Designing a minibinder against an SbtR-like regulator domain

The target is the transcriptional regulator SbtR-like C-terminal domain-containing protein from Virgisporangium aliadipatigenens: MEADMTGQLEQLTSDVVALTKERDAGKALGDFFVKLVLHHPEEATFAASGEDSSLRQALAVLLQRAQRGGTMRKDIGVDDLLLLAVGAVAAVGHAGEDESARRRTVTVFRDGLKGRRLSRGR

The starting binder has 67 residues: SKTLKELLIDAFSGLPQPVQAMADALISVVESSDLPDDELRDEIEDLLDLAPEIVKEAFRRAIREAA

Modelled complex:
């Protein structure tokens, strides 16, 4: 049973490595975030503990690609990403079986990774 | 013959187990890139901002050899 955690983390790491080939790294990372929260909540929580360095390494590359592309806020690291994922897992859990509420909730969390860019001079 | 892509892939492929997932991800970026060499170098350099020093050293070695 617990052997599934290690195998799932390896699969998720391979998925992220493959996603670094995507033209739109921000979309790829956002889609991965949604998948992680909705379908891999135990793995998200485990990765957030800092114990699995392989998934974090792959995520660091994808996140920095997204930040370079201008679609992700530049002031966050992998730790922040995973904290937000854990928060989203908890929030989605409160939506129960309401699939539209679950998806809406995780989407709001995902959009928080992008931040809001307002055309406001200061 | 000795393109920047080939030099980067060779350098990252030589990295040890503790950074293998990062190396694999960087190789994936390099392999999928259609950027000119100067833009590819800038992209990879930006991706290494928080990388361990051993990864940064591999990158610098490849850049020196390409120069």
């Amino acid at each position: 049973m617990e052997a599934d955690m290690t195998g799932q983390l390896e699969q998720l790491t391979s998925d992220v490595v493959a996603l670094t080939k995507e033209r739109d790294a921000g979309k790829a990372l956002g889609d991965f975030f949604v998948k992680l929260v909705l379908h891999h909540p135990e793995e998200a929580t485990f990765a957030a503990s800092g114990e699995d360095s392989s998934l974090r390494q792959a995520l660091a590359v994808l996140l920095q690609r997204a930040q370079r592309g201008g679609t992700m806020r530049k002031d966050i690291g992998v730790d922040d990403l995973l904290l937000l994922a854990v928060g989203a897992v908890a929030a989605v859990g409160h939506a129960g079986e309401d699939e539209s509420a679950r998806r809406r909730t995780v989407t709001v969390f995902r959009d928080g990774l992008k931040g809001r860019r307002l055309s406001r001079g200061r | 013959s000795k393109t920047l892509k080939e030099l980067l892939i060779d350098a990252f492929s030589g990295l040890p187990q503790p950074v293998q997932a990062m190396a694999d991800a960087l190789i994936s970026v390099v392999e999928s890139s259609d950027l000119p060499d100067d833009e590819l170098r800038d992209e990879i350099e930006d991706l290494l901002d928080l990388a361990p020093e051993i990864v940064k050293e591999a990158f610098r070695r490849a850049i020196r050899e390409a120069a």

The site comprises the target's helical residues T13, V17, T20, K21, S54, Q57, A58, V61, Q64, R65 and R68, plus R23 in a loop. The binder faces it with its second and third helices and nearby loops. All structures and effects here are model predictions, untested by experiment. Each mutant alters the binder and is compared with the reference, the best design so far, initially the starting sequence.

What do S28A and L48A do to predicted binding? They weaken it greatly. In helix 2, S28 hydrogen-bonds to the target's T20, K21 and V17 backbone, whereas alanine, lacking a hydroxyl, only rests against K21. Binder E31 also loses its salt bridge to that lysine. L48, in helix 3, only grazes target Q64, and either change could be responsible.

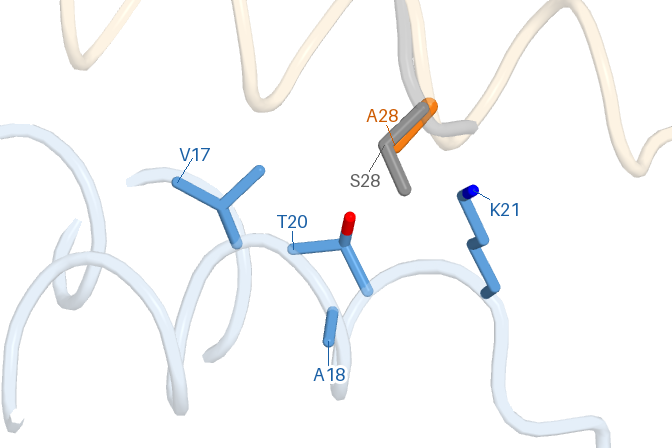
S28A near target V17, T20 and K21, with the old side chain gray, the new one orange and target residues blue. Here and below, any dashes link polar atoms that lie close in one sampled model; the description keeps to bonds found in a majority of the models.

Are A21Q and E43W likely to strengthen binding? No, they probably weaken it sharply, and the model finds no reliable placement for the binder. A21, in helix 2, lies against target S54 and Q57, where glutamine may be too long. Tryptophan in helix 3 cannot replace the salt bridge from E43 to target R65.

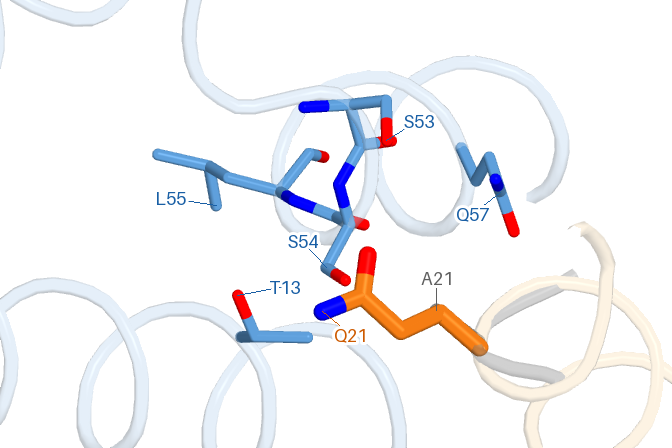
A21Q with target T13, S54 and Q57.

Does the A25V, D49K mutant lose or gain predicted affinity? It loses a great deal, and its binding position becomes uncertain. A25, in helix 2, sits against target V61, so a branched side chain may crowd the helix. The charge reversal at 49, on the fringe near target Q64, could also contribute.

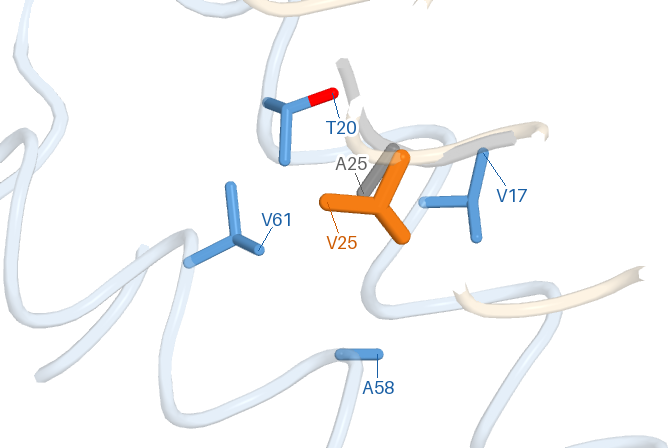
A25V with target V17, T20, A58 and V61.

After S28T and I54E, does predicted binding go down? No, it stays about level, and the reference is kept. I54, in helix 4, has no lasting target contact, nor does its replacement. Threonine still touches target K21 but drops the serine's hydrogen bonds, and the binder's E31 salt bridge goes too. Those losses alone therefore seem insufficient to explain the first mutant.

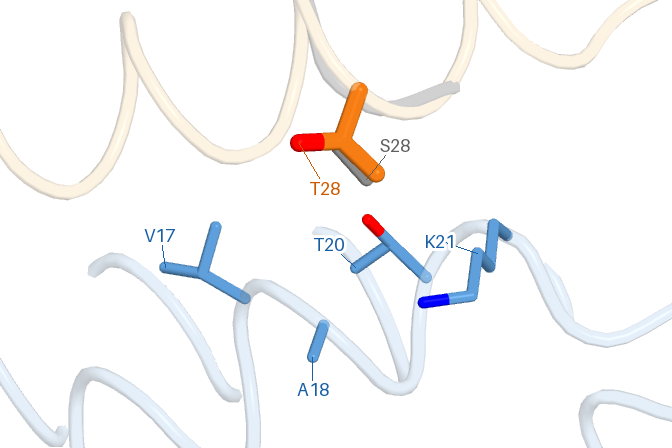
S28T with target V17, T20 and K21.

Do S28R and L47E impair modelled binding? Yes, severely, leaving no trustworthy complex. Arginine puts a long, positive side chain beside target K21. Glutamate puts a charge where L47, in helix 3, lies against target Q64 and R65. Either could disturb the fit.

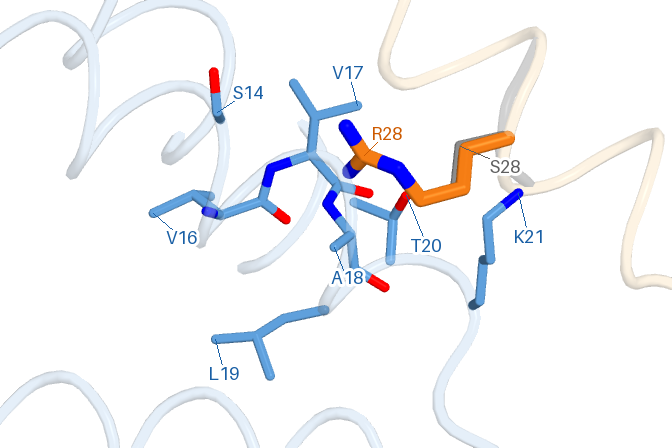
S28R with target V17, T20 and K21.

What do E39K and L48Y do to predicted binding? They weaken it greatly. These helix 3 positions only brush target R68 and Q64, respectively, and neither replacement holds a contact. Binder L50 now meets target Q64, but L47 leaves target R65 and the binder's E31 salt bridge disappears. Adding positive charge near an arginine-rich patch may be part of the cost.

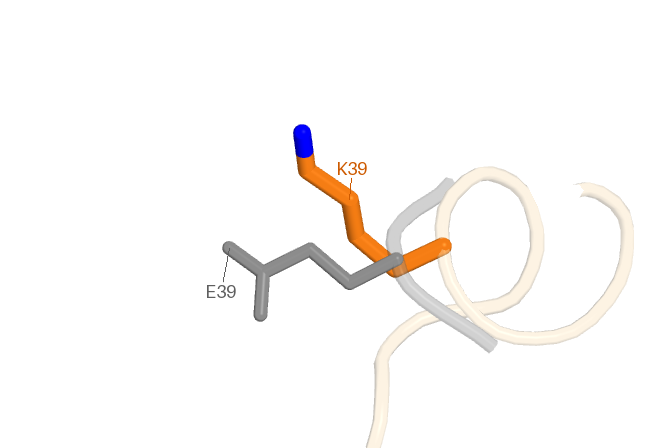
E39K in close-up, with no target residue near enough to draw.

Is V19L likely to strengthen binding? No, it probably weakens it. Both side chains at this loop position hardly reach target Q57. Elsewhere, binder A21 loses its backbone hydrogen bond to Q57, and binder E31 and E43 lose their salt bridges, suggesting an indirect shift in the fit.

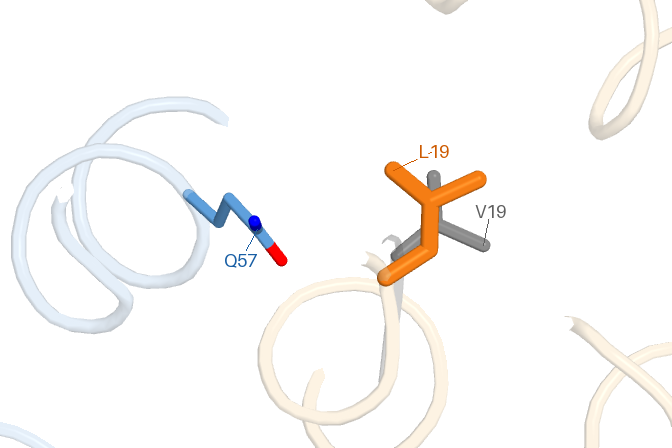
V19L with target Q57.

Does the A21E, L50I mutant lose or gain predicted affinity? It loses heavily. Glutamate reaches target T13 and hydrogen-bonds to target S54, while I50, in helix 3, settles against target A60 and Q64. Binder E43 no longer rests on target R68, but the contacts hardly explain so large a fall. Extra contacts do not guarantee a better design.

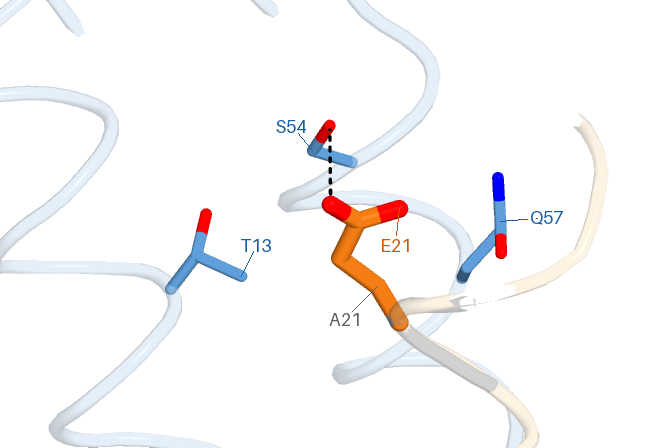
A21E with target T13, S54 and Q57.

After E43P and D46Y, does predicted binding go down? Yes, steeply, and the binder has no dependable position. These changes remove the acids that pair with target R65 and R68. Proline may also distort helix 3, since it cannot donate a backbone hydrogen bond.

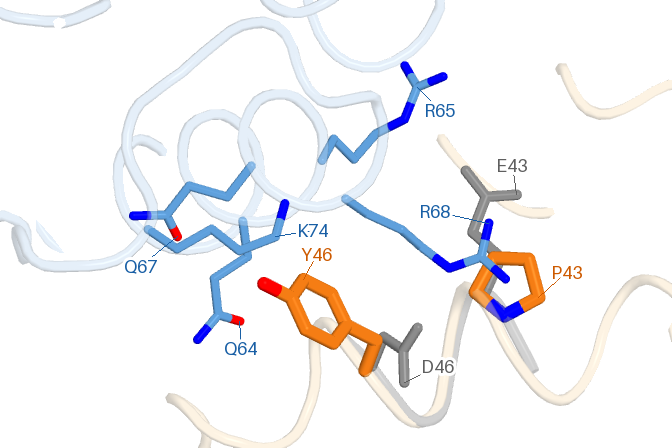
E43P and D46Y with target Q64, R65 and R68.

Do V19L, L47I and D49E impair modelled binding? No, they improve it, and this mutant becomes the reference. Isoleucine keeps the contacts with target Q64 and R65 and also reaches target V61, a suitable hydrophobic partner. L19 remains marginal, and E49 makes no sustained contact. Since V19L alone fares worse, the helix 3 changes plausibly supply the gain, though neither is tested separately.

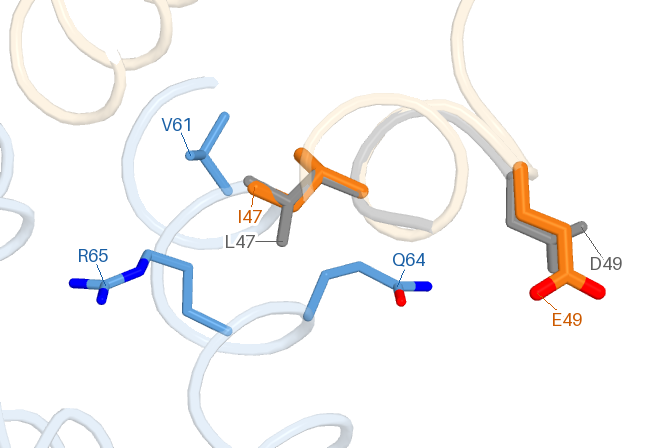
L47I and D49E with target V61, Q64 and R65.

What does L19E do to predicted binding? Nothing notable, so leucine stays. Glutamate approaches the like-charged target D52. Binder Q17 gains a hydrogen bond to target S54 and P18 meets target D52 and S53, while binder P18 and M22 lose their backbone bonds to target Q57. These effects may roughly cancel.

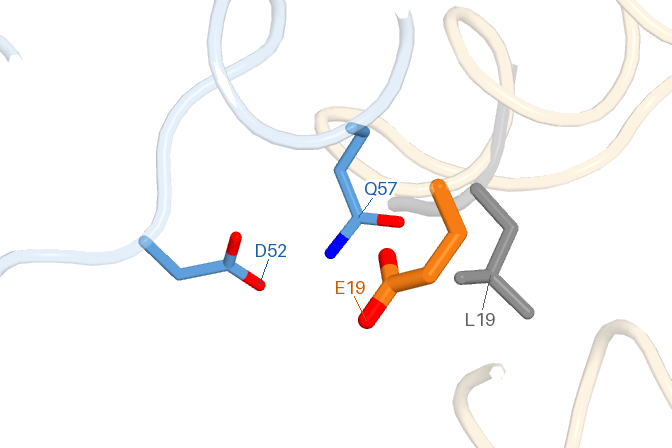
L19E with target D52 and Q57.

Are A25P and E39L likely to strengthen binding? No, they probably weaken it drastically, with no convincing complex. Proline may bend helix 2 just where A25 meets target V61. Leucine also removes a negative charge on the outskirts of target R68.

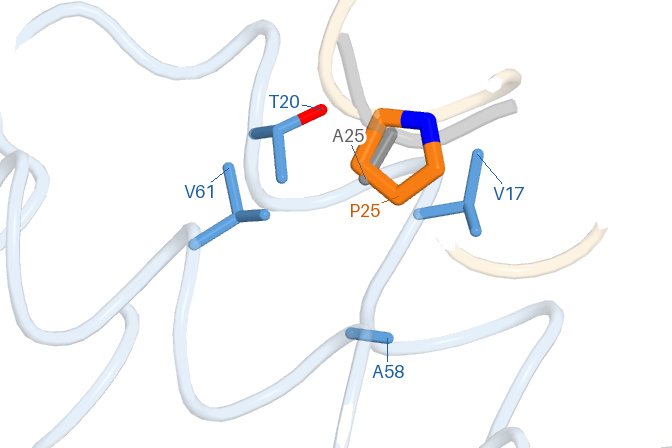
A25P with target V17, T20, A58 and V61.

Does the M22F, I47L mutant lose or gain predicted affinity? It loses a great deal, and the model cannot place it reliably. M22, in helix 2, lies against target Q57 and bonds to it through the backbone, an arrangement a rigid ring may upset. Because the starting design docks with leucine at 47, phenylalanine is the likelier cause.

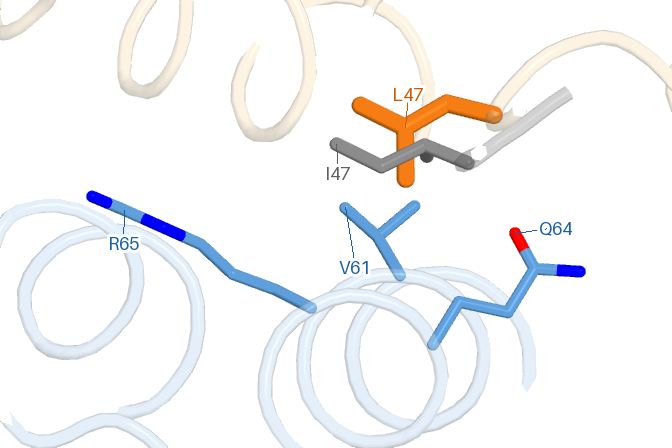
I47L with target V61, Q64 and R65.

After Q20K, does predicted binding go down? No, it goes up, and the change joins the reference. Glutamine and lysine at this helix 2 position both just skim target Q57, so the contacts do not explain the gain.

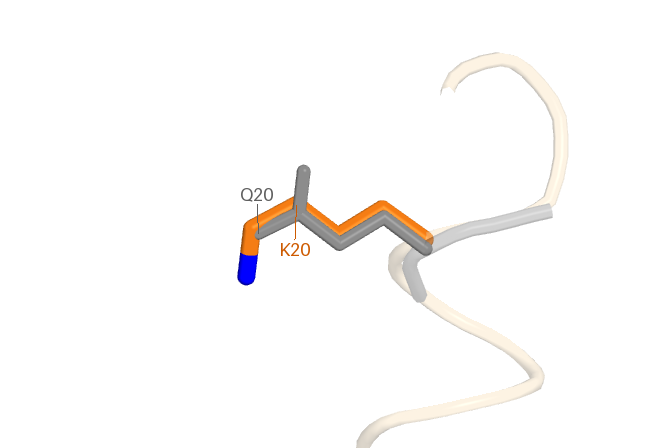
Q20K in close-up, with no target residue near enough to draw.

Do P18S and L48A impair modelled binding? No, they improve it, and both are carried forward. Serine in the loop retains proline's backbone hydrogen bond to target Q57, and position 48 stays clear of the target. Binder L26, D46 and I47 actually give up packing against target V61, R68 and R65, respectively, so the reason is unclear. L48A is evidently acceptable here, which casts more suspicion on S28A in the first mutant.

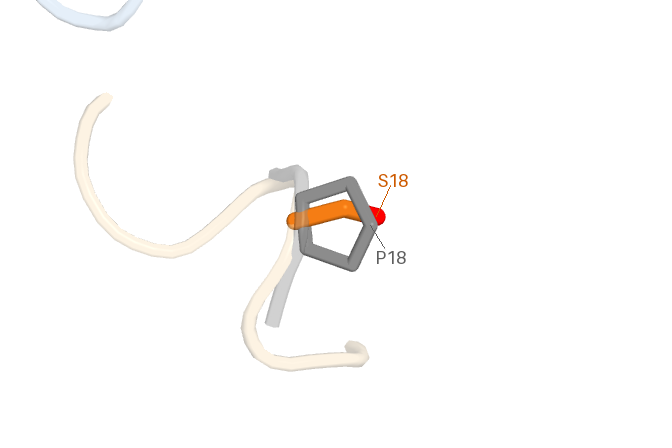
P18S in close-up, with no target residue near enough to draw.

What do S28Q, E39A and I47W do to predicted binding? They weaken it greatly, and no clear binding position emerges. Glutamine may overfill the serine's space by target V17, T20 and K21, as may tryptophan the isoleucine's by target V61 and Q64. Alanine removes the peripheral acid near target R68.

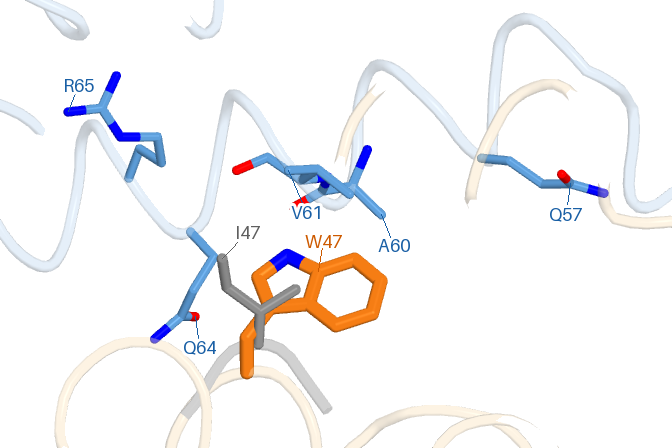
I47W with target Q57, V61, Q64 and R65.

Are L19Q, A21H and S28D likely to strengthen binding? No, they probably weaken it sharply, again without a reliable complex. L19 is peripheral, but histidine adds bulk against target S54 and Q57. Aspartate could in principle pair with target K21, yet it cannot donate hydrogen bonds as serine does. The individual effects remain unresolved.

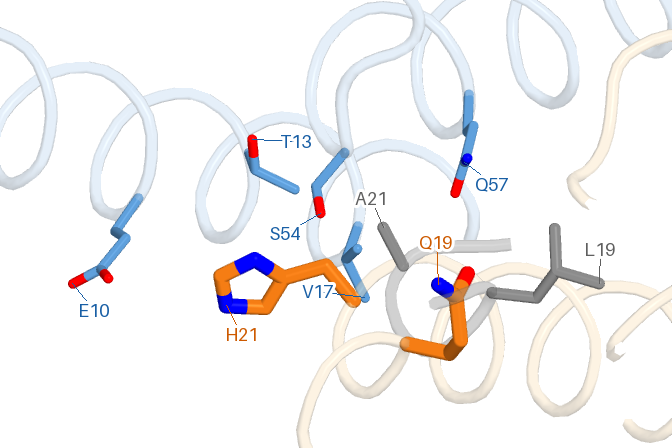
A21H and L19Q with target T13, V17, S54 and Q57.

The best design carries P18S, V19L, Q20K, L47I, L48A and D49E. It is predicted to bind far better than the start, with a confidently modelled interface: SKTLKELLIDAFSGLPQSLKAMADALISVVESSDLPDDELRDEIEDIAELAPEIVKEAFRRAIREAA

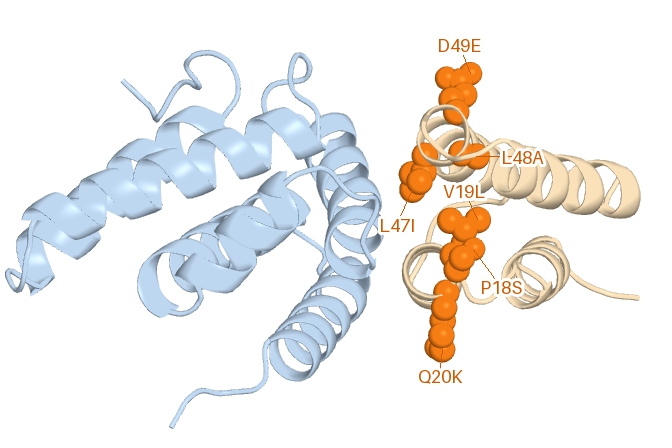
The final complex, with the target pale blue, the binder pale orange and side chains that differ from the start as orange spheres.

For this target, the predictions favor small side chains along binder helix 2: alanine at 21 against target S54 and Q57, alanine at 25 against target V61, and serine at 28 by target V17, T20 and K21, with threonine apparently tolerated. Binder S18, A21 and M22 hold target Q57 through their backbones, while binder D24, V29 and S32 extend the packing. Position 47 suits a medium hydrophobic residue such as isoleucine, facing target V61 and Q64. Acids at binder 34, 43 and 46 complement target R23, R65 and R68.

The predictions argue against bulk at 21, 22, 25, 28 and 47, charge at 28 or 47, proline within the contacting helices, and removing the acids at 39, 43 and 46, although all these warnings come from combined changes. Peripheral positions such as 20 can also improve predicted binding, even with no visible gain in contact.